The target was GTP-dependent dephospho-CoA kinase from Thermofilum, or possibly one domain of it. This enzyme catalyzes the last step in making coenzyme A.

Target sequence: MHRALRLKSTREARSAMAYPWGYVVFEDPPESVRFAAELIGDSIVVTVGDVVSWNFAEYFRSDLMVIDRRSRRVATERHPSLSVRIYTCENPPSTLSSECWEALSRALSDVNRGLRAAVLVNGEEDLLAIPAIILCPKGGWVVYGNWKGFLCLIPCTPLFKRIASTLLESFFEKEGADERDIAP

The starting binder was a 70-residue miniprotein: KKKIVLAIAVYAGIDKLSEEDRKLVLENRKEFEKKMEEQGFDSSSFNLALSIPKKNADDEEFKELLKFLK

Structure prediction before any mutation:
């Protein structure tokens, strides 16, 4: 049985997912990453997406990378840290699967204990920024970029966690499961 | 601050902000809208984006969004 939240197929839902919700840095890497580092400092930082994860690993830090599973070999070669924990999950397009929600929860628990982690996603990882914000320890940051070249920084404060939850409530619907099968 | 703009426009309680904070918010909004139009976002995306943070935040939480712009 597939257990997931599915993005509604409305124009409003697609627009809400495309709009950057945090602080936006209109700079190219590495300058964008160096600026973000000044704001983030020693706080936990989660990067969602391959390019942002690689740029943060090279010019600053990523404590949790959420990346395409096909990037597994590149991630291992570029970040041979002994402390990197690897999780995998399936996330079909336009969904937030319970499997990936669980992988993020476990990875962030490790990060909160001082380890580094990666979640390797088979499918689409972009929407996982939403559960990452919800699960991220207070004081942490979720960072992503998009194809239009900006960097979005989201401090995981109570406000941004409520915004992320509102996005789920407004623009997603349960798919193929009862309530107990969907993450909290 | 230098090259950062607030994507979430601080609109709730703008009349309650100090004159300095209100000016900062309006200048940030103008710059953000300009850059987003250059990226091809339309006004319906702005309107939707504005409604969600207003629904979720009180005036003090909106004031905290300004700390990274000062």
């Amino acid at each position: 049985m597939h257990r997931a939240l599915r993005l509604k197929s409305t124009r409003e839902a697609r627009s809400a997912m495309a709009y950057p919700w945090g602080y936006v840095v209109f700079e190219d890497p590495p300058e964008s990453v160096r600026f973000a580092a000044e704001l983030i400092g020693d706080s936990i930082v989660v990067t969602v997406g391959d390019v942002v994860s690689w740029n943060f690993a090279e010019y600053f830090r990523s404590d949790l990378m959420v990346i395409d599973r096909r990037s597994r070999r590149v991630a291992t070669e570029r970040h041979p840290s002994l402390s990197v924990r690897i999780y995998t999950c399936e996330n079909p397009p336009s969904t937030l699967s319970s499997e990936c929600w669980e992988a993020l929860s476990r990875a962030l628990s490790d990060v909160n204990r001082g380890l580094r982690a990666a979640v390797l996603v088979n499918g689409e990882e972009d929407l996982l920024a939403i559960p990452a914000i919800i699960l991220c320890p207070k004081g942490g940051w979720v960072v992503y970029g998009n194809w239009k070249g900006f960097l979005c920084l989201i401090p995981c404060t109570p406000l941004f966690k409520r915004i992320a939850s509102t996005l789920l409530e407004s623009f997603f619907e349960k798919e193929g499961a009862d309530e107990r099968d969907i993450a909290p | 601050k230098k090259k950062i703009v607030l994507a979430i426009a601080v609109y709730a309680g703008i009349d309650k902000l100090s004159e300095e904070d209100r000016k900062l918010v309006l200048e940030n909004r103008k710059e953000f809208e300009k850059k987003m139009e250059e990226q091809g976002f339309d006004s319906s995306s702005f309107n939707l984006a504005l409604s969600i943070p207003k629904k979720n935040a009180d005036d003090e939480e909106f004031k905290e969004l300004l700390k990274f712009l000062k």

The target's site centered on a loop and strand running from Tyr19 to Phe26, rich in aromatic side chains. Around them lay helices bearing Ser15, Phe35, Leu39 and Leu159 through Phe171, plus a loop bearing Lys148 and Phe150.

All structures and binding effects here came from computation, with none measured in the lab. Each variant was built on the best design so far, the reference, and its changes were kept only if it beat that design. Changed residues always belong to the binder, and the residues they touch belong to the target.

## Variant 1: Helices 2 and 3

Met36 to Phe replaced a side chain lying against Pro20 and Phe26. With it came Gly40 to Tyr, in a loop grazing Lys148, and Ala49 to Val, facing Tyr19. The result was a large predicted loss, with no reliable binding pose. All three changes added bulk, so crowding was a plausible cause.

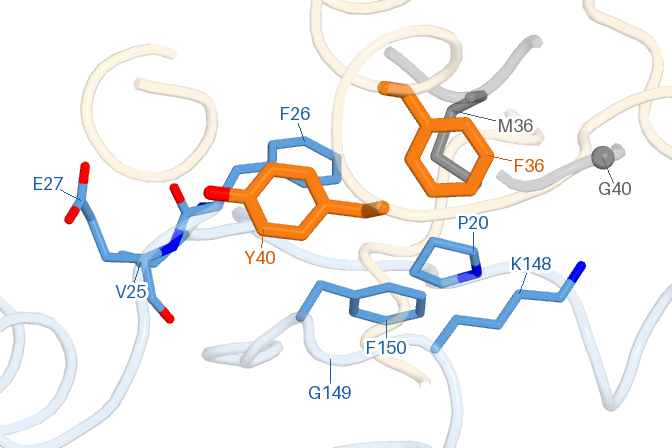
Met36 to Phe and Gly40 to Tyr, overlaid on the earlier pose near Pro20, Phe26 and Lys148, with old side chains gray, new ones orange and target residues blue. The close-ups each come from a single predicted structure, whose polar contacts are dashed; the text follows the consensus of the predictions, so the two can differ.

## Variant 2: An alanine and two lysines

Ala49 to Phe altered the Tyr19 contact again, while Lys55 to Glu and Lys70 to Glu reversed charges with no lasting target partners. Predicted binding fell steeply, and no convincing complex emerged. Position 49 may have had room only for a small residue, though the charge swaps could also have mattered.

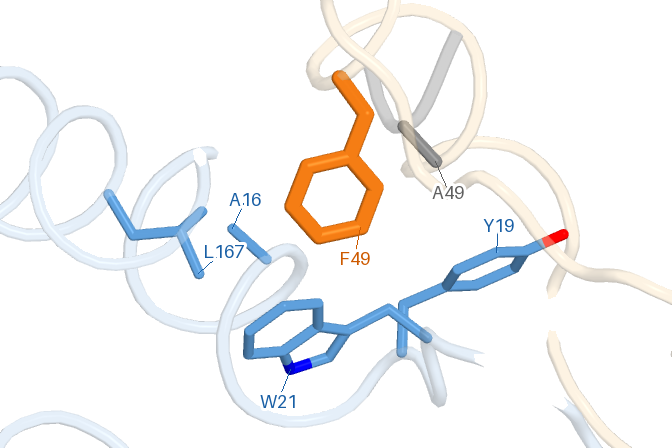
Ala49 to Phe near target Ala16, Tyr19 and Trp21.

## Variant 3: The opening loop

Val5 to Leu changed a residue that paired its backbone with Val24 and touched Phe26. Leu6 to Tyr changed its neighbor, which rested on Tyr23, and Arg22 to Gln lay off the interface. Together they brought a large predicted gain and became the reference.

The loop's contacts shifted by one residue. Tyr6 took over the Val24 backbone hydrogen bond and the Phe26 contact, while Leu5 settled among Tyr23, Phe35 and Leu39. Binder Ser45 also gained a hydrogen bond to Ser15. The new arrangement probably suited both side chains, placing leucine in a hydrophobic patch and tyrosine against another ring.

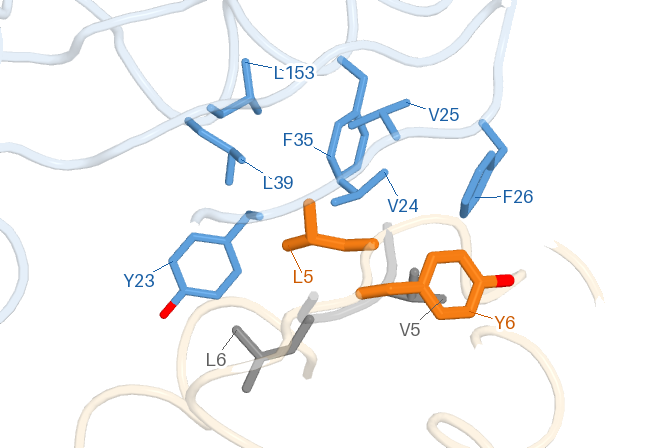
Val5 to Leu and Leu6 to Tyr beside target Tyr23, Val24, Phe26, Phe35 and Leu39.

## Variant 4: Helices 2 and 4

Met36 to Leu altered contacts with Tyr19, Pro20 and Phe26, and Gln39 to Trp replaced a residue hydrogen-bonded to Lys148. Glu61 to Ile removed a carboxylate that paired with Arg162 beside Leu159. The predicted loss was large. Trp39 reached Phe26 and Phe150, but Leu36 kept only Pro20, the salt bridge vanished, and binder Tyr6 lost Val24 and Phe26. The tryptophan's packing apparently could not compensate.

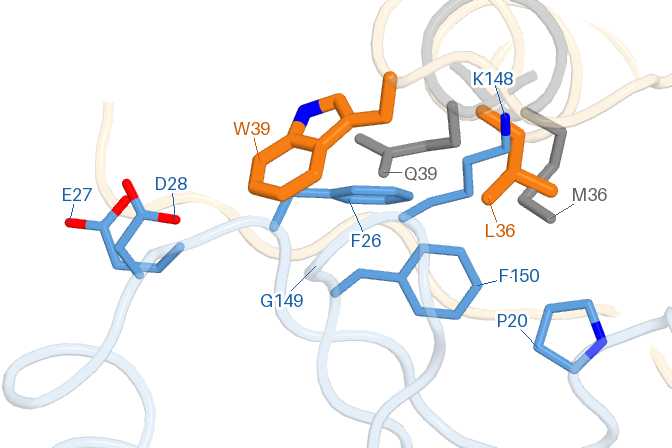
Gln39 to Trp and Met36 to Leu near target Pro20, Phe26 and Phe150, with the old binder overlaid on the new pose.

## Variant 5: The loop and helix 4

Leu5 to Phe put a ring at the position touching Tyr23, Phe35 and Leu39. Glu61 to Asp shortened the partner of Arg162, and Phe68 to Met changed a contact with Tyr23 and Trp141. This was a predicted loss. Asp61 and Met68 kept their partners, but Phe5 took Val24 and Phe26 from binder Tyr6. Undoing the loop's shift was the likeliest cost.

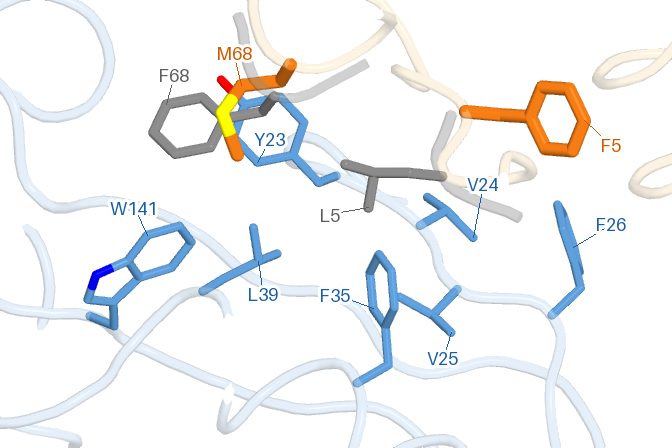
Leu5 to Phe and Phe68 to Met around target Tyr23, Val24, Phe26 and Trp141.

## Variant 6: Three helices

Ile52 to Trp enlarged a residue set against Trp21, Ile163 and Thr166. Lys35 to Ala trimmed a contact with Phe26, and Glu61 to Ala trimmed the side chain reaching Leu159 and Arg162. A large predicted loss followed, without a dependable pose. Crowding at position 52 or the missing contacts could have explained it.

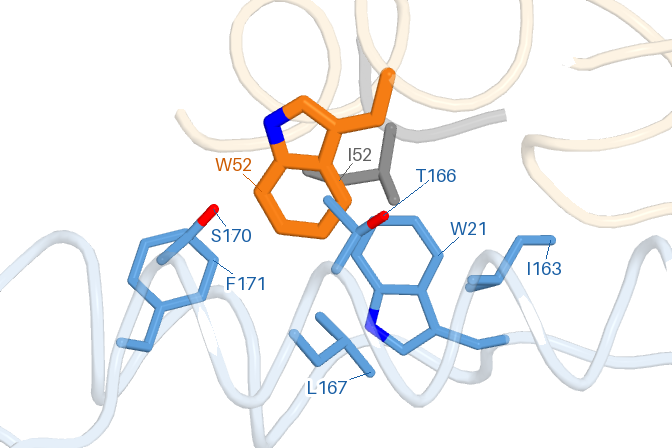
Ile52 to Trp among target Trp21, Ile163 and Thr166.

## Variant 7: Around target Tyr23

Ala7 to Asn changed a contact with Tyr23, Ile8 to Val one with Tyr19 and Trp21, and Phe68 to Val one with Tyr23 and Trp141. The combination produced a large predicted loss. With no trustworthy pose to inspect, the cause stayed unclear.

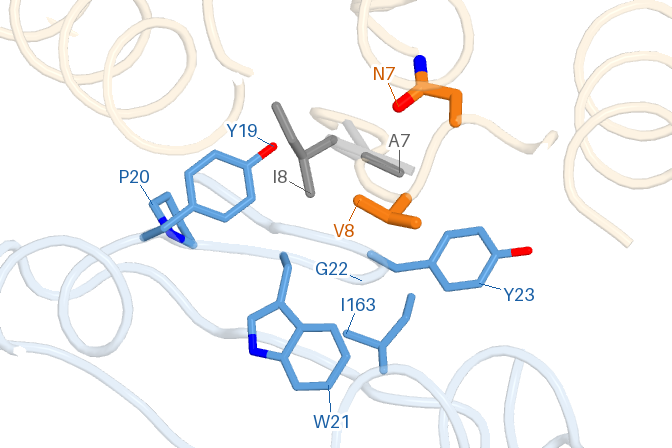
Ile8 to Val and Ala7 to Asn beside target Tyr19, Trp21 and Tyr23.

## Variant 8: Two isoleucines and a leucine

Ile4 to Gly removed a side chain touching Phe35, and Ile8 to Val again shortened one by Tyr19 and Trp21. Leu65 to Gln changed a residue that hydrogen-bonded to Tyr23 and lay on Leu159 and Phe160. The predicted loss was again large, leaving the binder without a well-defined pose. A polar amide against that hydrophobic pair was one suspect.

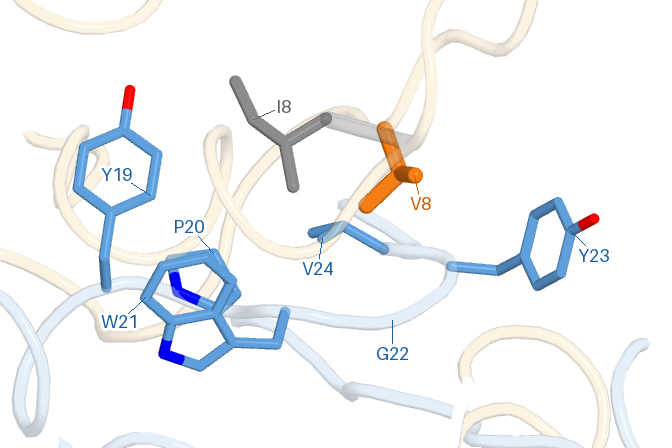
Ile8 to Val, overlaid on the earlier pose near target Tyr19 and Trp21.

## Variant 9: Helices 3 and 4

Phe46 to Trp enlarged a ring that just brushed Tyr19. Leu48 to Asp changed a contact with Glu12 and Phe171, and Leu69 to Met one with Tyr23. They added up to a predicted loss. Trp46 packed against Tyr19, but binder Phe32, Met36 and Ser45 lost that contact, and neither Asp48 nor Met69 held a partner. Aspartate probably made a poor neighbor for an acid and an aromatic ring.

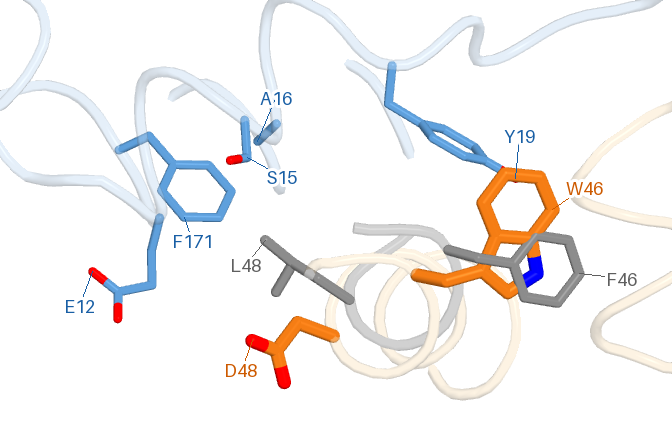
Leu48 to Asp and Phe46 to Trp near target Glu12, Tyr19 and Phe171.

## Variant 10: The loop and two acids

Leu5 to Phe and Ala7 to Asn both altered residues touching Tyr23. Gln39 to Asp replaced the partner of Lys148, and Ala57 to Glu put a charge against Leu159. No credible complex formed, and the predicted loss was large. Phe5 may have disturbed the loop again, but four changes left the blame unresolved.

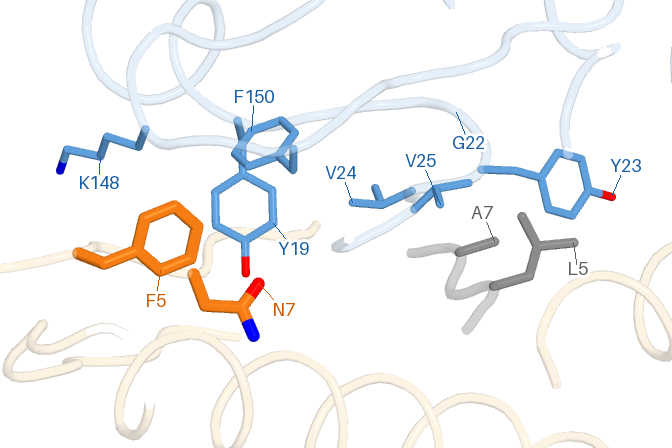
Leu5 to Phe and Ala7 to Asn, overlaid on the earlier pose near target Gly22, Tyr23 and Val24.

## Variant 11: Hydrophobic swaps

Ile4 to Val changed the Phe35 contact, Phe46 to Ile a glancing one with Tyr19, and Leu65 to Phe the residue on Tyr23, Leu159 and Phe160. These conservative swaps gave a large predicted loss. Val4 only skimmed the target strand, Ile46 had no stable contact, and Phe65 kept just Tyr23. Its rigid ring perhaps fitted less well than leucine.

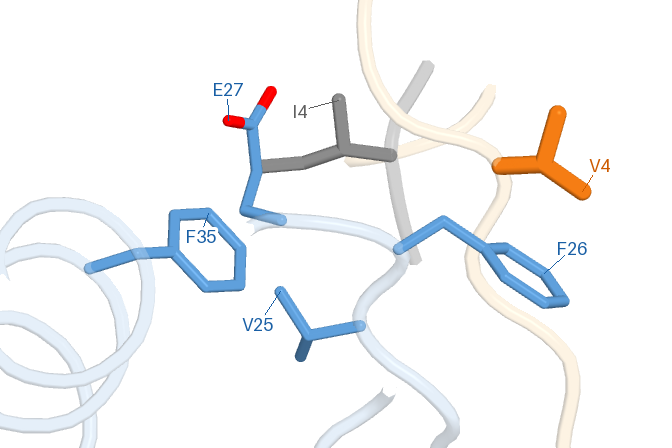
Ile4 to Val near target Val25, Phe26 and Phe35.

## Variant 12: From helix 2 into helix 3

Gln39 to Trp, at Lys148, came with Phe41 to Leu, at Ala18 and Tyr19. Ser45 to Gly removed the hydroxyl by Ser15, and Asn56 to Glu replaced a residue that hydrogen-bonded to Arg162 and Thr166 and touched Ile163.

The outcome was a large predicted loss. The binder moved, Leu41 kept only Tyr19, and Gly45 made just faint contacts. Trp39 packed more widely and Glu56 formed a salt bridge with Arg162, but these seemed a poor trade for the lost hydrogen bonds, including binder Tyr6's to Val24.

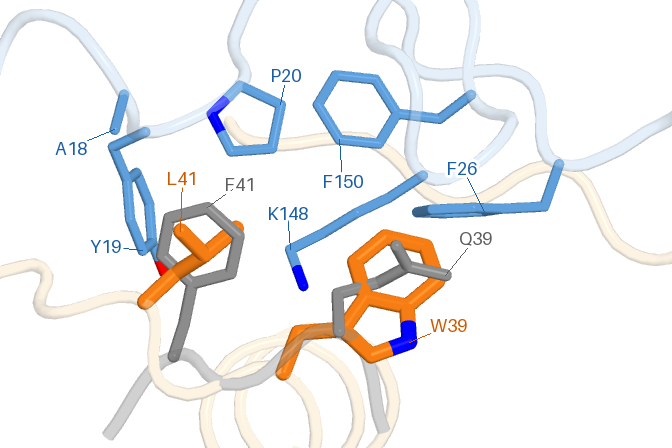
Phe41 to Leu and Gln39 to Trp near target Tyr19, Phe26, Lys148 and Phe150.

## Variant 13: The helix ends

Lys35 to Leu changed a Phe26 contact, and Gly40 to Pro stiffened a loop with no regular partner. Asn56 to Ser shortened the link to Arg162 and Thr166, while Ala57 to Arg faced Leu159. Here too came a large predicted loss and no reliable pose. Serine may have been too short, or the new arginine repelled by target Arg162.

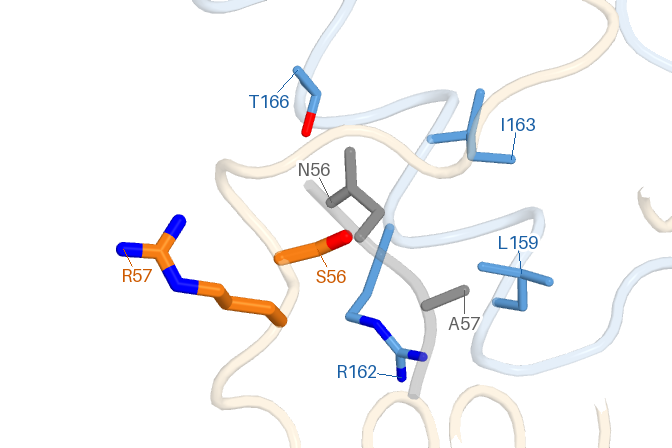
Asn56 to Ser and Ala57 to Arg, overlaid on the earlier pose near target Leu159, Arg162 and Thr166.

## Variant 14: Two charges and two hydroxyls

Gln39 to Arg and Ala57 to Lys added positive charges at the Lys148 and Leu159 contacts. Leu65 to Tyr and Leu69 to Thr changed two residues touching Tyr23. The predicted loss was large, and the binding pose uncertain. Repulsion from target Lys148 and Arg162 was plausible, as was another poor fit at position 65.

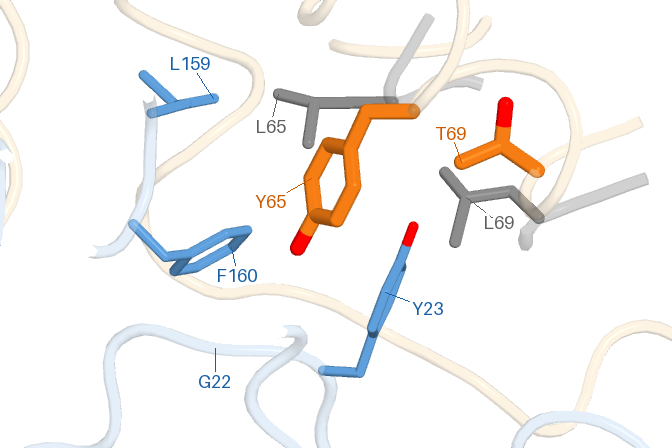
Leu65 to Tyr and Leu69 to Thr near target Tyr23, Leu159 and Phe160.

## Variant 15: Nonpolar side chains

Lys35 to Met (at Phe26), Gln39 to Trp (at Lys148) and Glu61 to Leu (at Leu159 and Arg162) joined Phe68 to Leu (at Tyr23 and Trp141). The set caused a large predicted loss. Met35 kept Phe26, Leu68 kept Tyr23, Trp39 added Phe150 and Leu61 added Phe160. But the binder shifted, losing the salt bridge and Tyr6's hold on the target. Those specific contacts likely mattered more than extra hydrophobic surface.

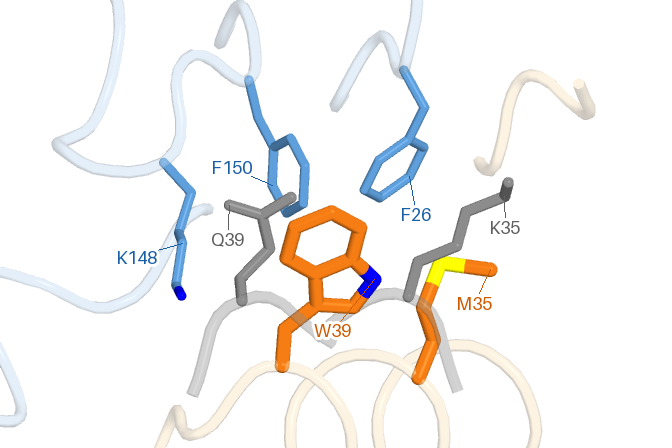
Gln39 to Trp and Lys35 to Met beside target Phe26, Lys148 and Phe150.

## Variant 16: Larger side chains

Ile4 to Tyr and Leu5 to Trp enlarged two residues touching Phe35. Pro53 to Leu changed an Ile163 contact, and Asn56 to Gln lengthened the partner of Arg162 and Thr166. A large predicted loss resulted. Gln56 kept both hydrogen bonds and Leu53 grazed Ile163, but Tyr4 took over Phe35 and Leu39 while Trp5 displaced binder Tyr6 from Val24. As with Phe5, a ring here seemed to reverse the loop's shift.

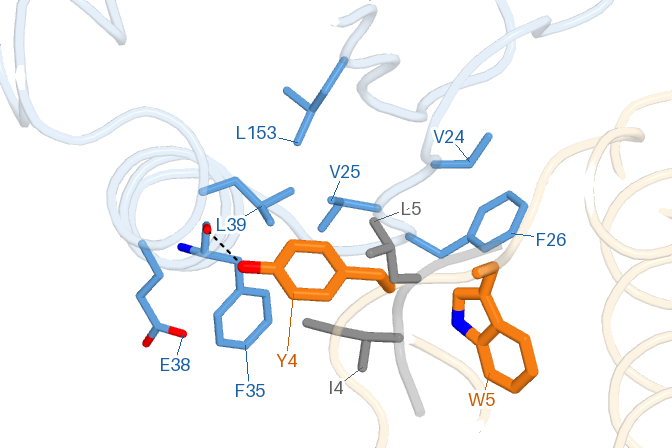
Leu5 to Trp and Ile4 to Tyr near target Val24, Phe26, Phe35 and Leu39.

## Variant 17: A glycine, a tyrosine and a valine

Ile4 to Gly removed the side chain at Phe35. Phe32 to Tyr added a hydroxyl to a ring touching Tyr19, Val24 and Phe26, and Pro53 to Val changed the residue at Ile163. This earned a predicted gain and became the reference.

Tyr32 kept its packing and added a hydrogen bond to Tyr19. Val53 met Trp21, and Gly4 only brushed the target strand. The new hydrogen bond may have helped, as may removing a proline from a helix, but neither was tested alone.

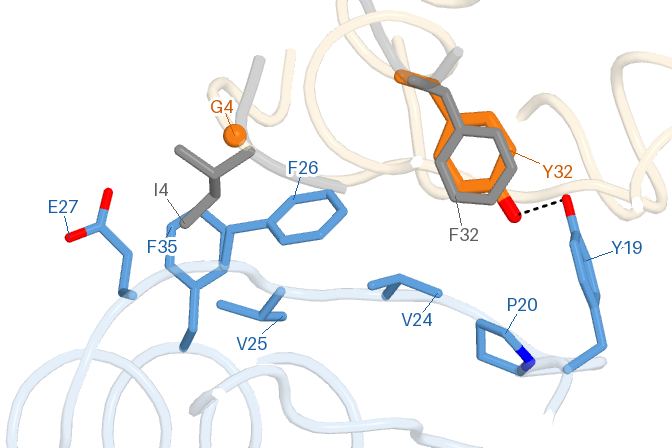
Phe32 to Tyr and Ile4 to Gly near target Tyr19, Val24, Phe26 and Phe35.

## Variant 18: Target Tyr23 revisited

Ala7 to Asn (at Tyr23), Ile8 to Val (at Tyr19 and Trp21) and Phe68 to Val (at Tyr23, Leu39 and Trp141) returned, joined by Lys63 to Ile, off the interface. The result was a predicted gain, and all four were kept.

Asn7 added a Gly22 contact, Val8 gave up Trp21, and Val68 gave up Trp141, which hardly explained the improvement. Three of these changes had made up variant 7, so the newer reference or Ile63 presumably made the difference.

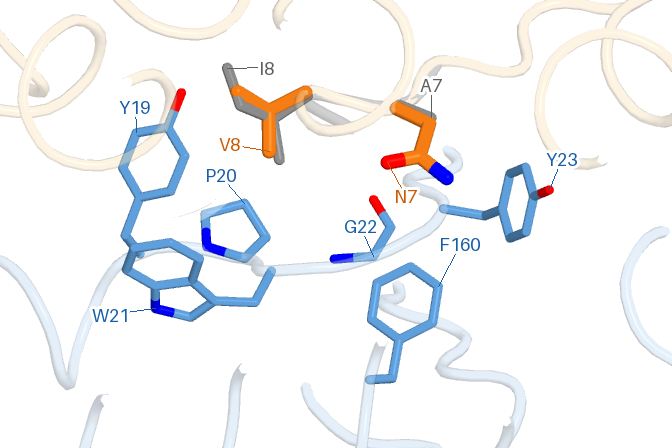
Ile8 to Val and Ala7 to Asn beside target Tyr19, Gly22 and Tyr23.

## The resulting design

The best design combined variants 3, 17 and 18. It had a confidently modelled interface and a large predicted gain over the start.

Final sequence: KKKGLYNVAVYAGIDKLSEEDQKLVLENRKEYEKKMEEQGFDSSSFNLALSIVKKNADDEEFIELLKVLK

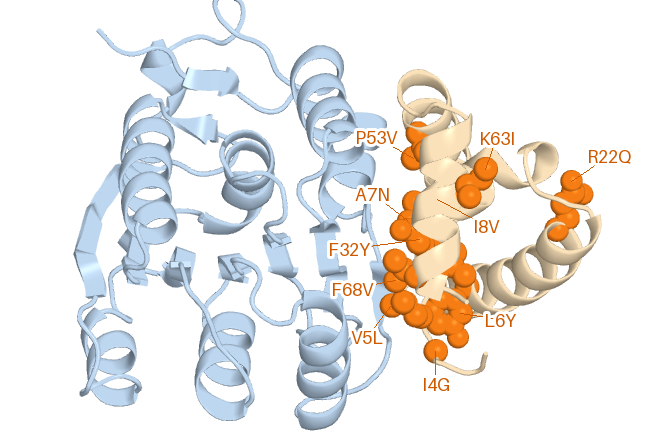
The whole final complex, with the target pale blue, the binder pale orange and side chains that differ from the start as orange spheres.

## What the target wanted

The predictions favored a binder loop paired with the target strand: Leu5 against Tyr23, Phe35 and Leu39, and Tyr6 bonded through its backbone to Val24 with its side chain on Phe26. Around target Tyr19 and Trp21, they favored binder Tyr32, a flexible Met36, an aromatic Phe41, a small Ala49 and branched Ile52 and Val53, with Ser45 hydrogen-bonded to Ser15 and a nonpolar Leu48 on Phe171.

Along the target helix from Leu159 to Thr166, the favored binder residues were Asn56 for hydrogen bonds, a small Ala57, an acid at 61 for Arg162 and an aliphatic Leu65.

The changes to avoid, according to the predictions, were rings at binder position 5, tryptophan at 39, bulk at 49, charge at 57 and replacements for Asn56 or Leu65. Each was tested only alongside other changes, so these remain inferences, and variants 7 and 18 showed how much a prediction could depend on the rest of the binder.